Q: How does an antibody grip a site where greasy side chains lie among charged ones, spread over strands and loops? The target is elongation factor 1-beta from Methanocella arvoryzae.

Target sequence: MADVVASIRVMPDSADRDLNELMDALKAAVPAGTKFQKFELKPIAFGLKAIMATVTVDDSEGGTEPVEEAWSKVPGVESVNVEATGRAF

Starting Fv: VH: EVQLVQSGAEVKKPGESLKISCKGSGYTSTHYYSGWVRQMPGKGLEWMGIIDISTGDTRYSPSFQGQVTISADKSITTAYLQWSSLKASDTAMYYCARLNFFNPKEPGHWGQGTLVTVSS VL: DIVMTQTPLSSPVTLGQPASISCRSSQSLDNGFGFSTVYWLQQRPGQPPRLLIYEVSKRASGVPDRFSGSGAGTDFTLKISRVEAEDVGVYYCMQVYEDPITFGGGTKVEIK

Predicted starting complex, target first:
């Protein structure tokens, strides 16, 4: 078992998107093998905010690919990008 | 593939109006921002302003506020830069640029430029 | 407004030798999440600007790996590991961290 902590940038499809509803949908869509830790909102530009997610994944179970796939299918998501990874304890 | 095609070069006299265009194509996203950049002869790049093509929301750099009008027609994915009364000092190359803040894997693209010459 | 200060203004370089271009912002551009919205543009003589590097260090499609970007906080660097004749032109840094977007003053790379 190899746990990896990943930082994932989730961009909404509009600056007007209700981010609380979007974050709730993202939490509900977390696949098996991914442990959700937190969201943080980061201003990008012109009122647009990124949802910065911290998750723990099992590297032997495809790493971040399952959560990238699941979250990219959530309505209101424009893009999902893994920004950083590191080993967990 | 994203392409930005600008309208052709213009030769004008002071006091005339002008509207130049930047037509985009090849987008994978329905949202994007179109910016305008001035480059005076022999000088660097100056950000003029930006428009959200889908909503029409505009923001100008302070030095260009009230000097130009930025607009869009989203039905043809086109942004415009417009002067009501040109000055000789408006002689420059004008570029449009597409910025996609919604998808970092689709970074900015630039038009070929529109040369505007204003001479008395 | 965020001021982007580029140095040097001119970088004459012997073919095959490295070039290094610095850009310093008037305030930190750290977002705390491992990316900054700092871009590098290349403008060859008589051509429009072209995106070279996005988000500090990510090469745009079709950009040779001899171009690399790095930096954090207020200090950002573009390096060309081996300058080729087609690398002649003016290079601009660009911040998209806050409105209004601003450019550095440009650095001319030329062959000596």
């Amino acid at each position: 078992m190899a746990d990896v902590v990943a930082s994932i940038r989730v961009m909404p499809d509009s600056a007007d998107r209700d981010l609380n509803e979007l974050m709730d949908a993202l939490k509900a869509a977390v696949p098996a093998g991914t442990k959700f830790q937190k969201f943080e909102l980061k201003p990008i530009a012109f009122g647009l905010k990124a949802i910065m997610a911290t998750v723990t994944v099992d590297d032997s179970e495809g790493g971040t690919e399952p959560v990238e796939e699941a979250w990219s299918k959530v309505p209101g998501v424009e893009s999902v990008n893994v920004e950083a990874t590191g080993r967990a304890f | 593939e994203v392409q930005l095609v600008q309208s052709g070069a213009e030769v004008k006299k002071p006091g005339e109006s002008l509207k130049i265009s930047c037509k985009g194509s090849g987008y994978t996203s329905t949202h994007y921002y179109s910016g305008w950049v001035r480059q005076m002869p022999g000088k660097g790049l100056e950000w003029m302003g930006i428009i959200d093509i889908s909503t029409g929301d505009t923001r100008y750099s302070p030095s260009f506020q009230g000097q130009v009008t930025i607009s869009a027609d989203k039905s043809i994915t086109t942004a415009y830069l417009q002067w009501s009364s040109l000055k000789a000092s408006d002689t420059a190359m004008y570029y449009c640029a597409r910025l996609n803040f919604f998808n970092p894997k689709e970074p900015g693209h630039w038009g070929q430029g529109t040369l505007v010459t204003v001479s008395s | 407004d965020i001021v982007m200060t580029q140095t040097p203004l001119s970088s004459p370089v012997t073919l095959g030798q490295p070039a290094s271009i610095s850009c310093r912002s008037s305030q930190s551009l750290d977002n705390g999440f491992g990316f900054s919205t700092v871009y590098w543009l290349q403008q060859r003589p008589g051509q429009p600007p072209r995106l070279l590097i996005y988000e500090v260090s990510k090469r745009a499609s079709g950009v040779p790996d001899r171009f690399s970007g790095s930096g954090a906080g207020t200090d950002f660097t573009l390096k060309i590991s081996r300058v080729e004749a087609e690398d002649v032109g003016v290079y601009y840094c660009m911040q998209v961290y806050e409105d209004p977007i601003t450019f550095g003053g440009g650095t001319k790379v030329e062959i000596k």

A: It has to cover the nonpolar patches while leaving the charges partnered or in water. Every structure and binding effect here is a computed estimate, not a measurement. HC and LC mark the antibody's heavy and light chains, each numbered sequentially rather than by an antibody scheme.

Q: LC Asp99, in CDR3, rests against target Phe46. Would LC D99F make the binder better?

A: Probably not; predicted binding looks unchanged. Phe99 also meets Phe46, but HC Arg59 loses touch with that ring, so the changes may cancel. The starting Fv remains the working design.

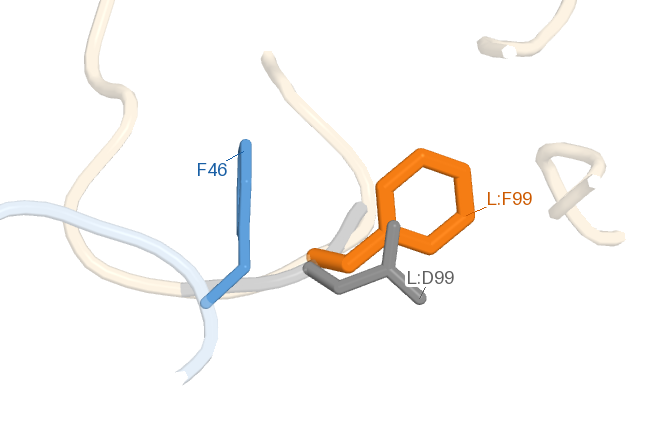
LC D99F beside target Phe46, with the old binder laid onto the new pose, the old side chain gray, the new orange and the target blue. These views use one predicted model apiece and draw its polar contacts as dashes; only those that persist from model to model count as bonds in the text.

Q: HC Asn103, in CDR3, touches target Ser79. Should I expect HC N103L to leave binding intact, or change it?

A: Change it, for the worse, in the prediction, so Asn103 stays. Leucine lies against target Glu78 instead, and this polar strand probably makes a poor home for a hydrocarbon.

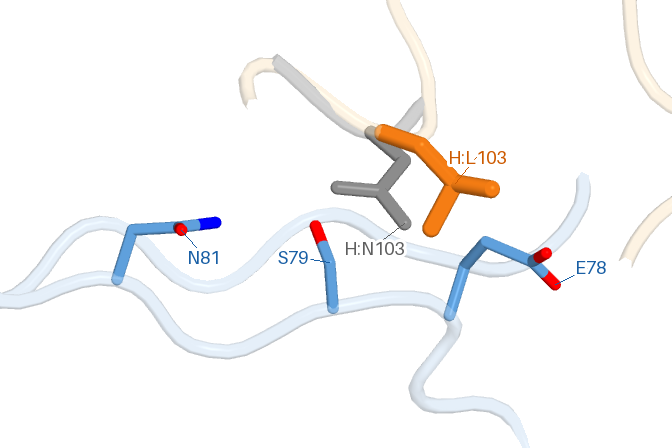
HC N103L with target Glu78, Ser79 and Asn81.

Q: Back at the aspartate beside target Phe46, should LC D99P go into affinity maturation?

A: No; it seems to undermine modelled binding slightly. Proline makes no steady target contact, perhaps because its ring constrains the loop.

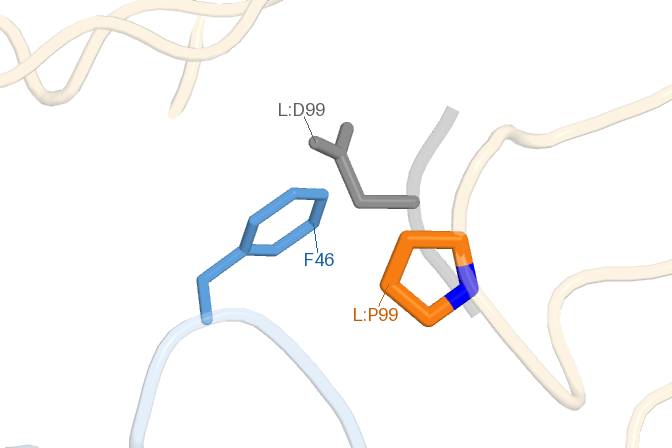
LC D99P with target Phe46.

Q: LC Phe35, in CDR1, covers target Arg9, Ile44 and Met52. Would LC F35L be an improvement?

A: Probably not; the prediction is about the same, and Phe35 stays. Leucine reaches the same residues, suggesting that nonpolar bulk serves here without an aromatic ring.

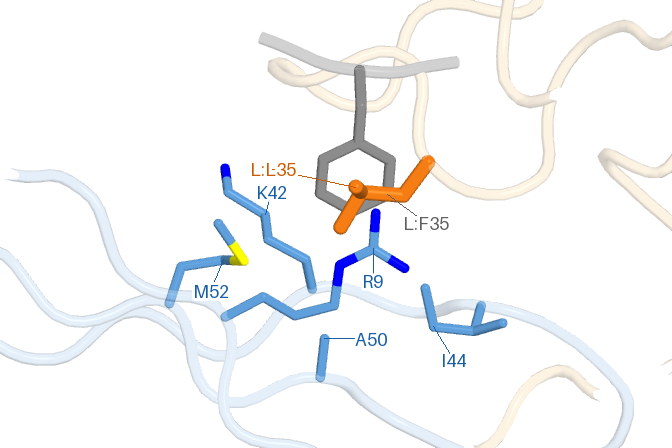
LC F35L with target Arg9, Ile44 and Met52, the old binder laid onto the new pose.

Q: HC Asp52, in CDR2, has no steady partner on the target. Should I expect HC D52Y to change binding?

A: Yes, for the better, by prediction, and it enters the working design. Tyrosine lies against target Ala15 and hydrogen-bonds to its backbone, while HC Phe102 now reaches Ala15 too. The longer side chain probably closes a gap, and removing an acid near target Asp13 and Asp16 may also help.

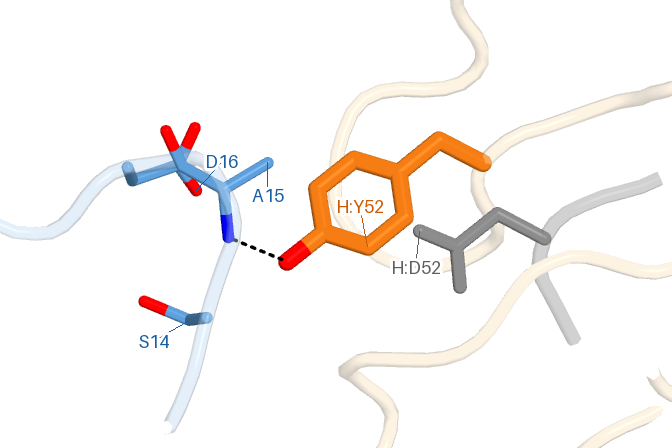
HC D52Y with target Ser14, Ala15 and Asp16.

Q: HC Tyr33 in CDR1 and LC Ile101 in CDR3 both touch target Phe46, the tyrosine also hydrogen-bonding to its backbone. Should HC Y33F/LC I101V go in?

A: Optional; predicted binding seems unaffected, and neither is kept. The hydrogen bond disappears, but both new residues still meet Phe46, as does LC Val96. Enclosing the ring may be what matters.

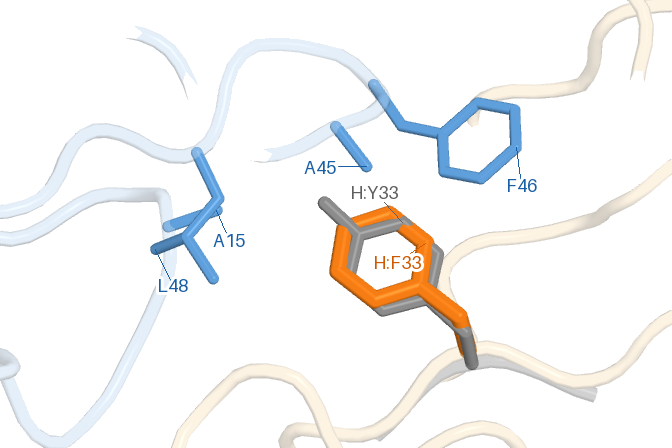
HC Y33F with target Ala15, Ala45, Phe46 and Leu48.

Q: Would HC Y33F alone, removing the hydroxyl that bonds to target Phe46, make the binder better?

A: Probably not; it looks unchanged in the model, so Tyr33 stays. Phenylalanine still sits against Phe46, which suggests the hydrogen bond is dispensable.

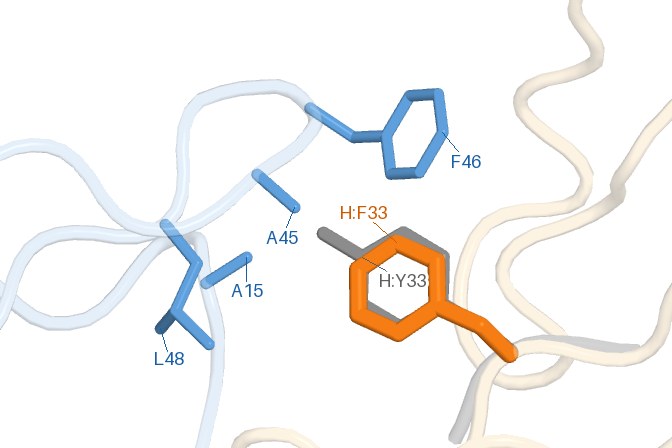
HC Y33F near target Ala45, Phe46 and Leu48.

Q: HC Glu106, in CDR3, makes no lasting target contact. Will HC E106K leave binding intact, or change it?

A: It is predicted to change it for the better, and joins the working design. Lysine has no steady partner either, and although HC Pro104 regains target Asn81, the contacts explain little. The target is acidic overall, so longer-range attraction is plausible.

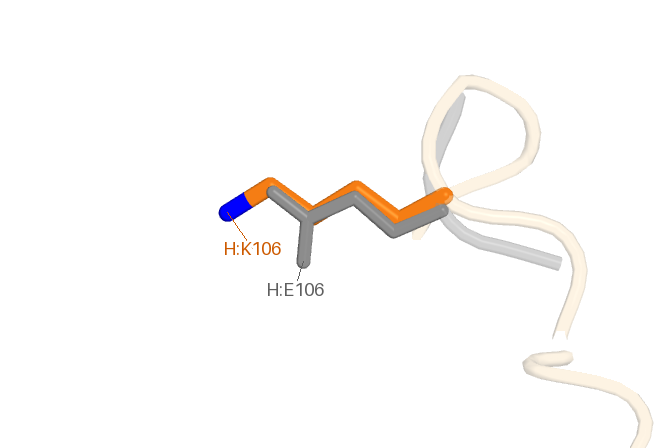
HC E106K, with no target residue close enough to draw.

Q: HC Phe101, in CDR3, lies against target Ala45, Phe46 and Leu48. Is HC F101L worth including?

A: Optional; computed binding seems unaffected, and this round leaves the working design alone. Leucine gives up Ala45 but holds Phe46 and Leu48, apparently enough nonpolar contact.

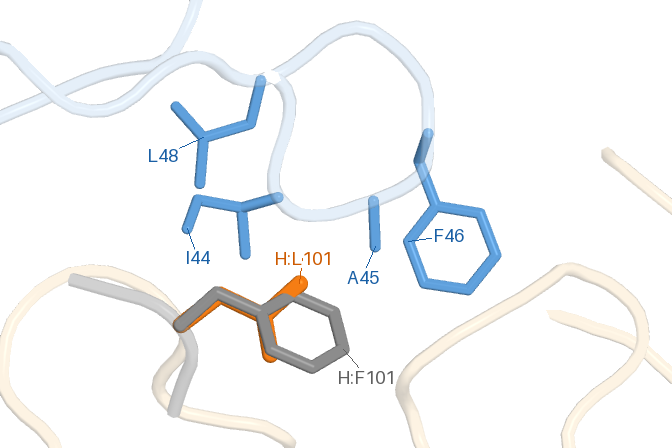
HC F101L with target Ile44, Ala45, Phe46 and Leu48.

Q: HC Tyr52 holds target Ala15. HC Phe102 spans target Asp13, Ser14, Ala15, Leu48 and Glu78, with a backbone hydrogen bond to Ser79. Would HC Y52H/F102L do better?

A: Probably not; predicted binding is similar, and neither is adopted. His52 touches Ser14 and bonds to the Asp13 backbone, while Leu102 lets go of Ser14 and Ala15. HC Tyr33 moves from target Phe46 to those two residues, possibly compensating.

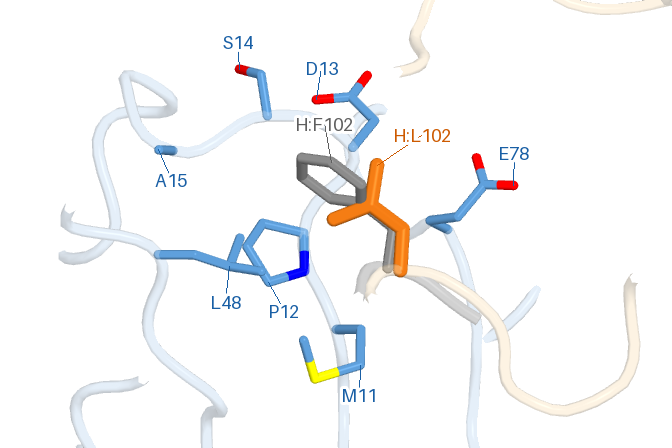
HC F102L with target Asp13, Ser14, Ala15, Leu48 and Glu78.

Q: HC Tyr33 meets target Phe46, and LC Phe35 now covers target Arg9, Ile44, Met52 and Glu83. Should I expect HC Y33F/LC F35Q to leave binding intact?

A: No; the predicted change is for the worse, so both are dropped. HC Phe33 contacts target Ala15 and Phe46, but LC Gln35 only grazes target Lys42 and Glu83. Since Y33F alone is neutral in an earlier round, uncovering the greasy Ile44 and Met52 is the likelier cause.

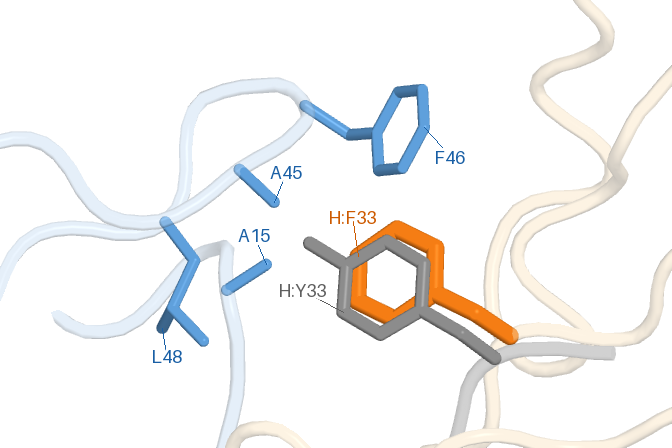
HC Y33F beside target Ala15, Phe46 and Leu48.

Q: LC Val96, in CDR3, just brushes target Ile44 and Ala45, while HC Phe101 covers target Ala45, Phe46 and Leu48. Should HC F101L/LC V96L go in?

A: Yes; the pair seems to boost predicted binding slightly, and both are carried forward. Leu101 keeps Phe46 and Leu48, and Leu96 still only skims its neighbours. F101L alone is neutral, which points to V96L or the combination, though the contacts do not show why.

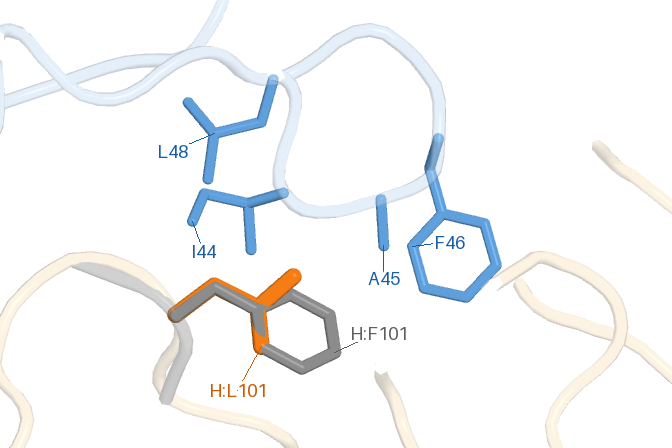
HC F101L beside target Ile44, Ala45, Phe46 and Leu48.

Q: HC Phe102 bridges the target's Asp13 loop, Leu48 and Glu78. Would HC F102M make the binder better?

A: Probably not; modelled binding looks unchanged, and Phe102 stays. Methionine loses Asp13 but retains the other contacts, including the backbone bond to target Ser79, so a flexible nonpolar chain seems adequate.

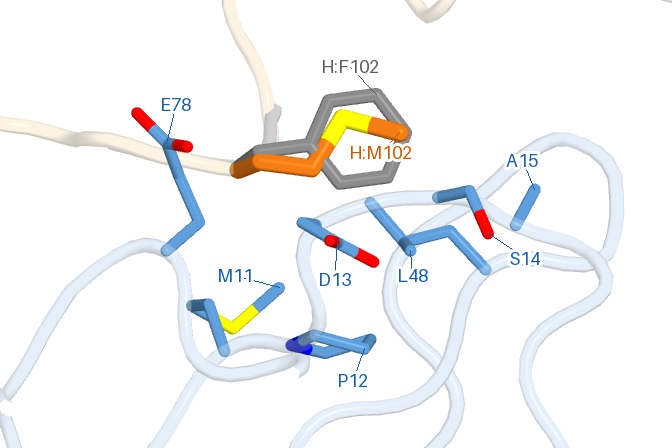
HC F102M with target Asp13, Ser14, Ala15, Leu48 and Glu78.

Q: LC Asn31, in CDR1, touches target Lys42. With that same bridging phenylalanine replaced, would HC F102M/LC N31D leave binding intact, or change it?

A: Leave it intact, by prediction, and neither substitution is kept. Methionine sits as before, and Asp31 forms a salt bridge with Lys42. That pairing may only repay the cost of stripping water from the charges.

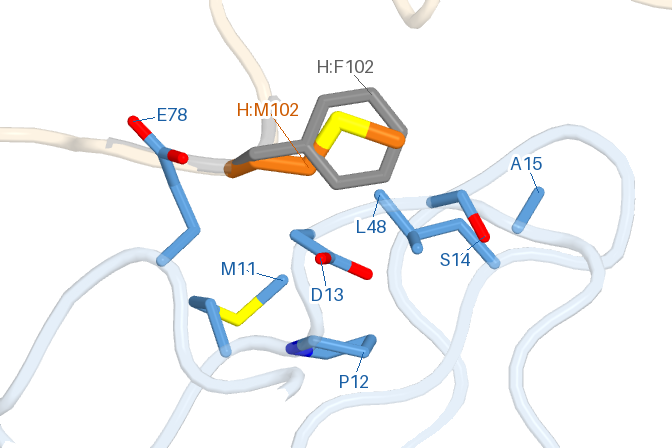
HC F102M near target Ser14, Ala15, Leu48 and Glu78.

Q: Which design comes out best?

A: The one carrying HC D52Y/F101L/E106K and LC V96L. It is predicted to be far better than the start, with moderate confidence in the modelled interface.

Final Fv: VH: EVQLVQSGAEVKKPGESLKISCKGSGYTSTHYYSGWVRQMPGKGLEWMGIIYISTGDTRYSPSFQGQVTISADKSITTAYLQWSSLKASDTAMYYCARLNLFNPKKPGHWGQGTLVTVSS VL: DIVMTQTPLSSPVTLGQPASISCRSSQSLDNGFGFSTVYWLQQRPGQPPRLLIYEVSKRASGVPDRFSGSGAGTDFTLKISRVEAEDVGVYYCMQLYEDPITFGGGTKVEIK

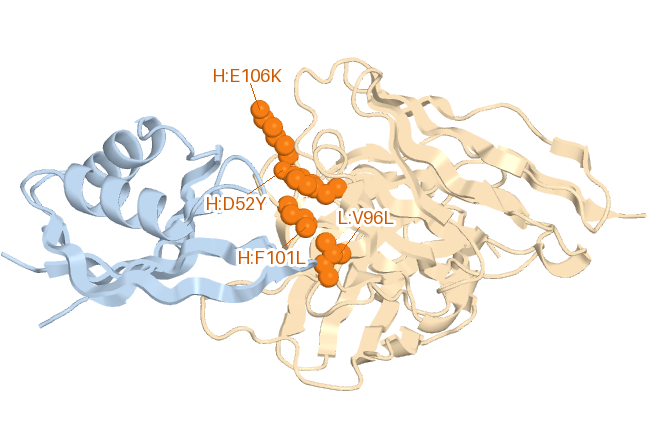
The final complex, with the target pale blue, the binder pale orange and side chains that differ from the start as orange spheres.

Q: What does this target want from a binder?

A: The predictions favor surrounding target Phe46, here with HC Tyr33, Ile50, Arg59 and Leu101 and LC Ile101. Tyrosine or phenylalanine serves at HC 33, and leucine at HC 101 pairs well with leucine at LC 96. Target Ile44 and Met52 prefer a nonpolar cover, phenylalanine or leucine, at LC 35, while LC Glu55 pairs with nearby target Arg9.

Around target Ala15, they favor a ring at HC 52 that can hydrogen-bond to the backbone, and a sizeable nonpolar residue at HC 102. Lysine beats glutamate at HC 106, even without direct contact. They disfavor aspartate at HC 52, leucine in place of the polar HC Asn103, probably glutamine at LC 35 and, mildly, proline at LC 99.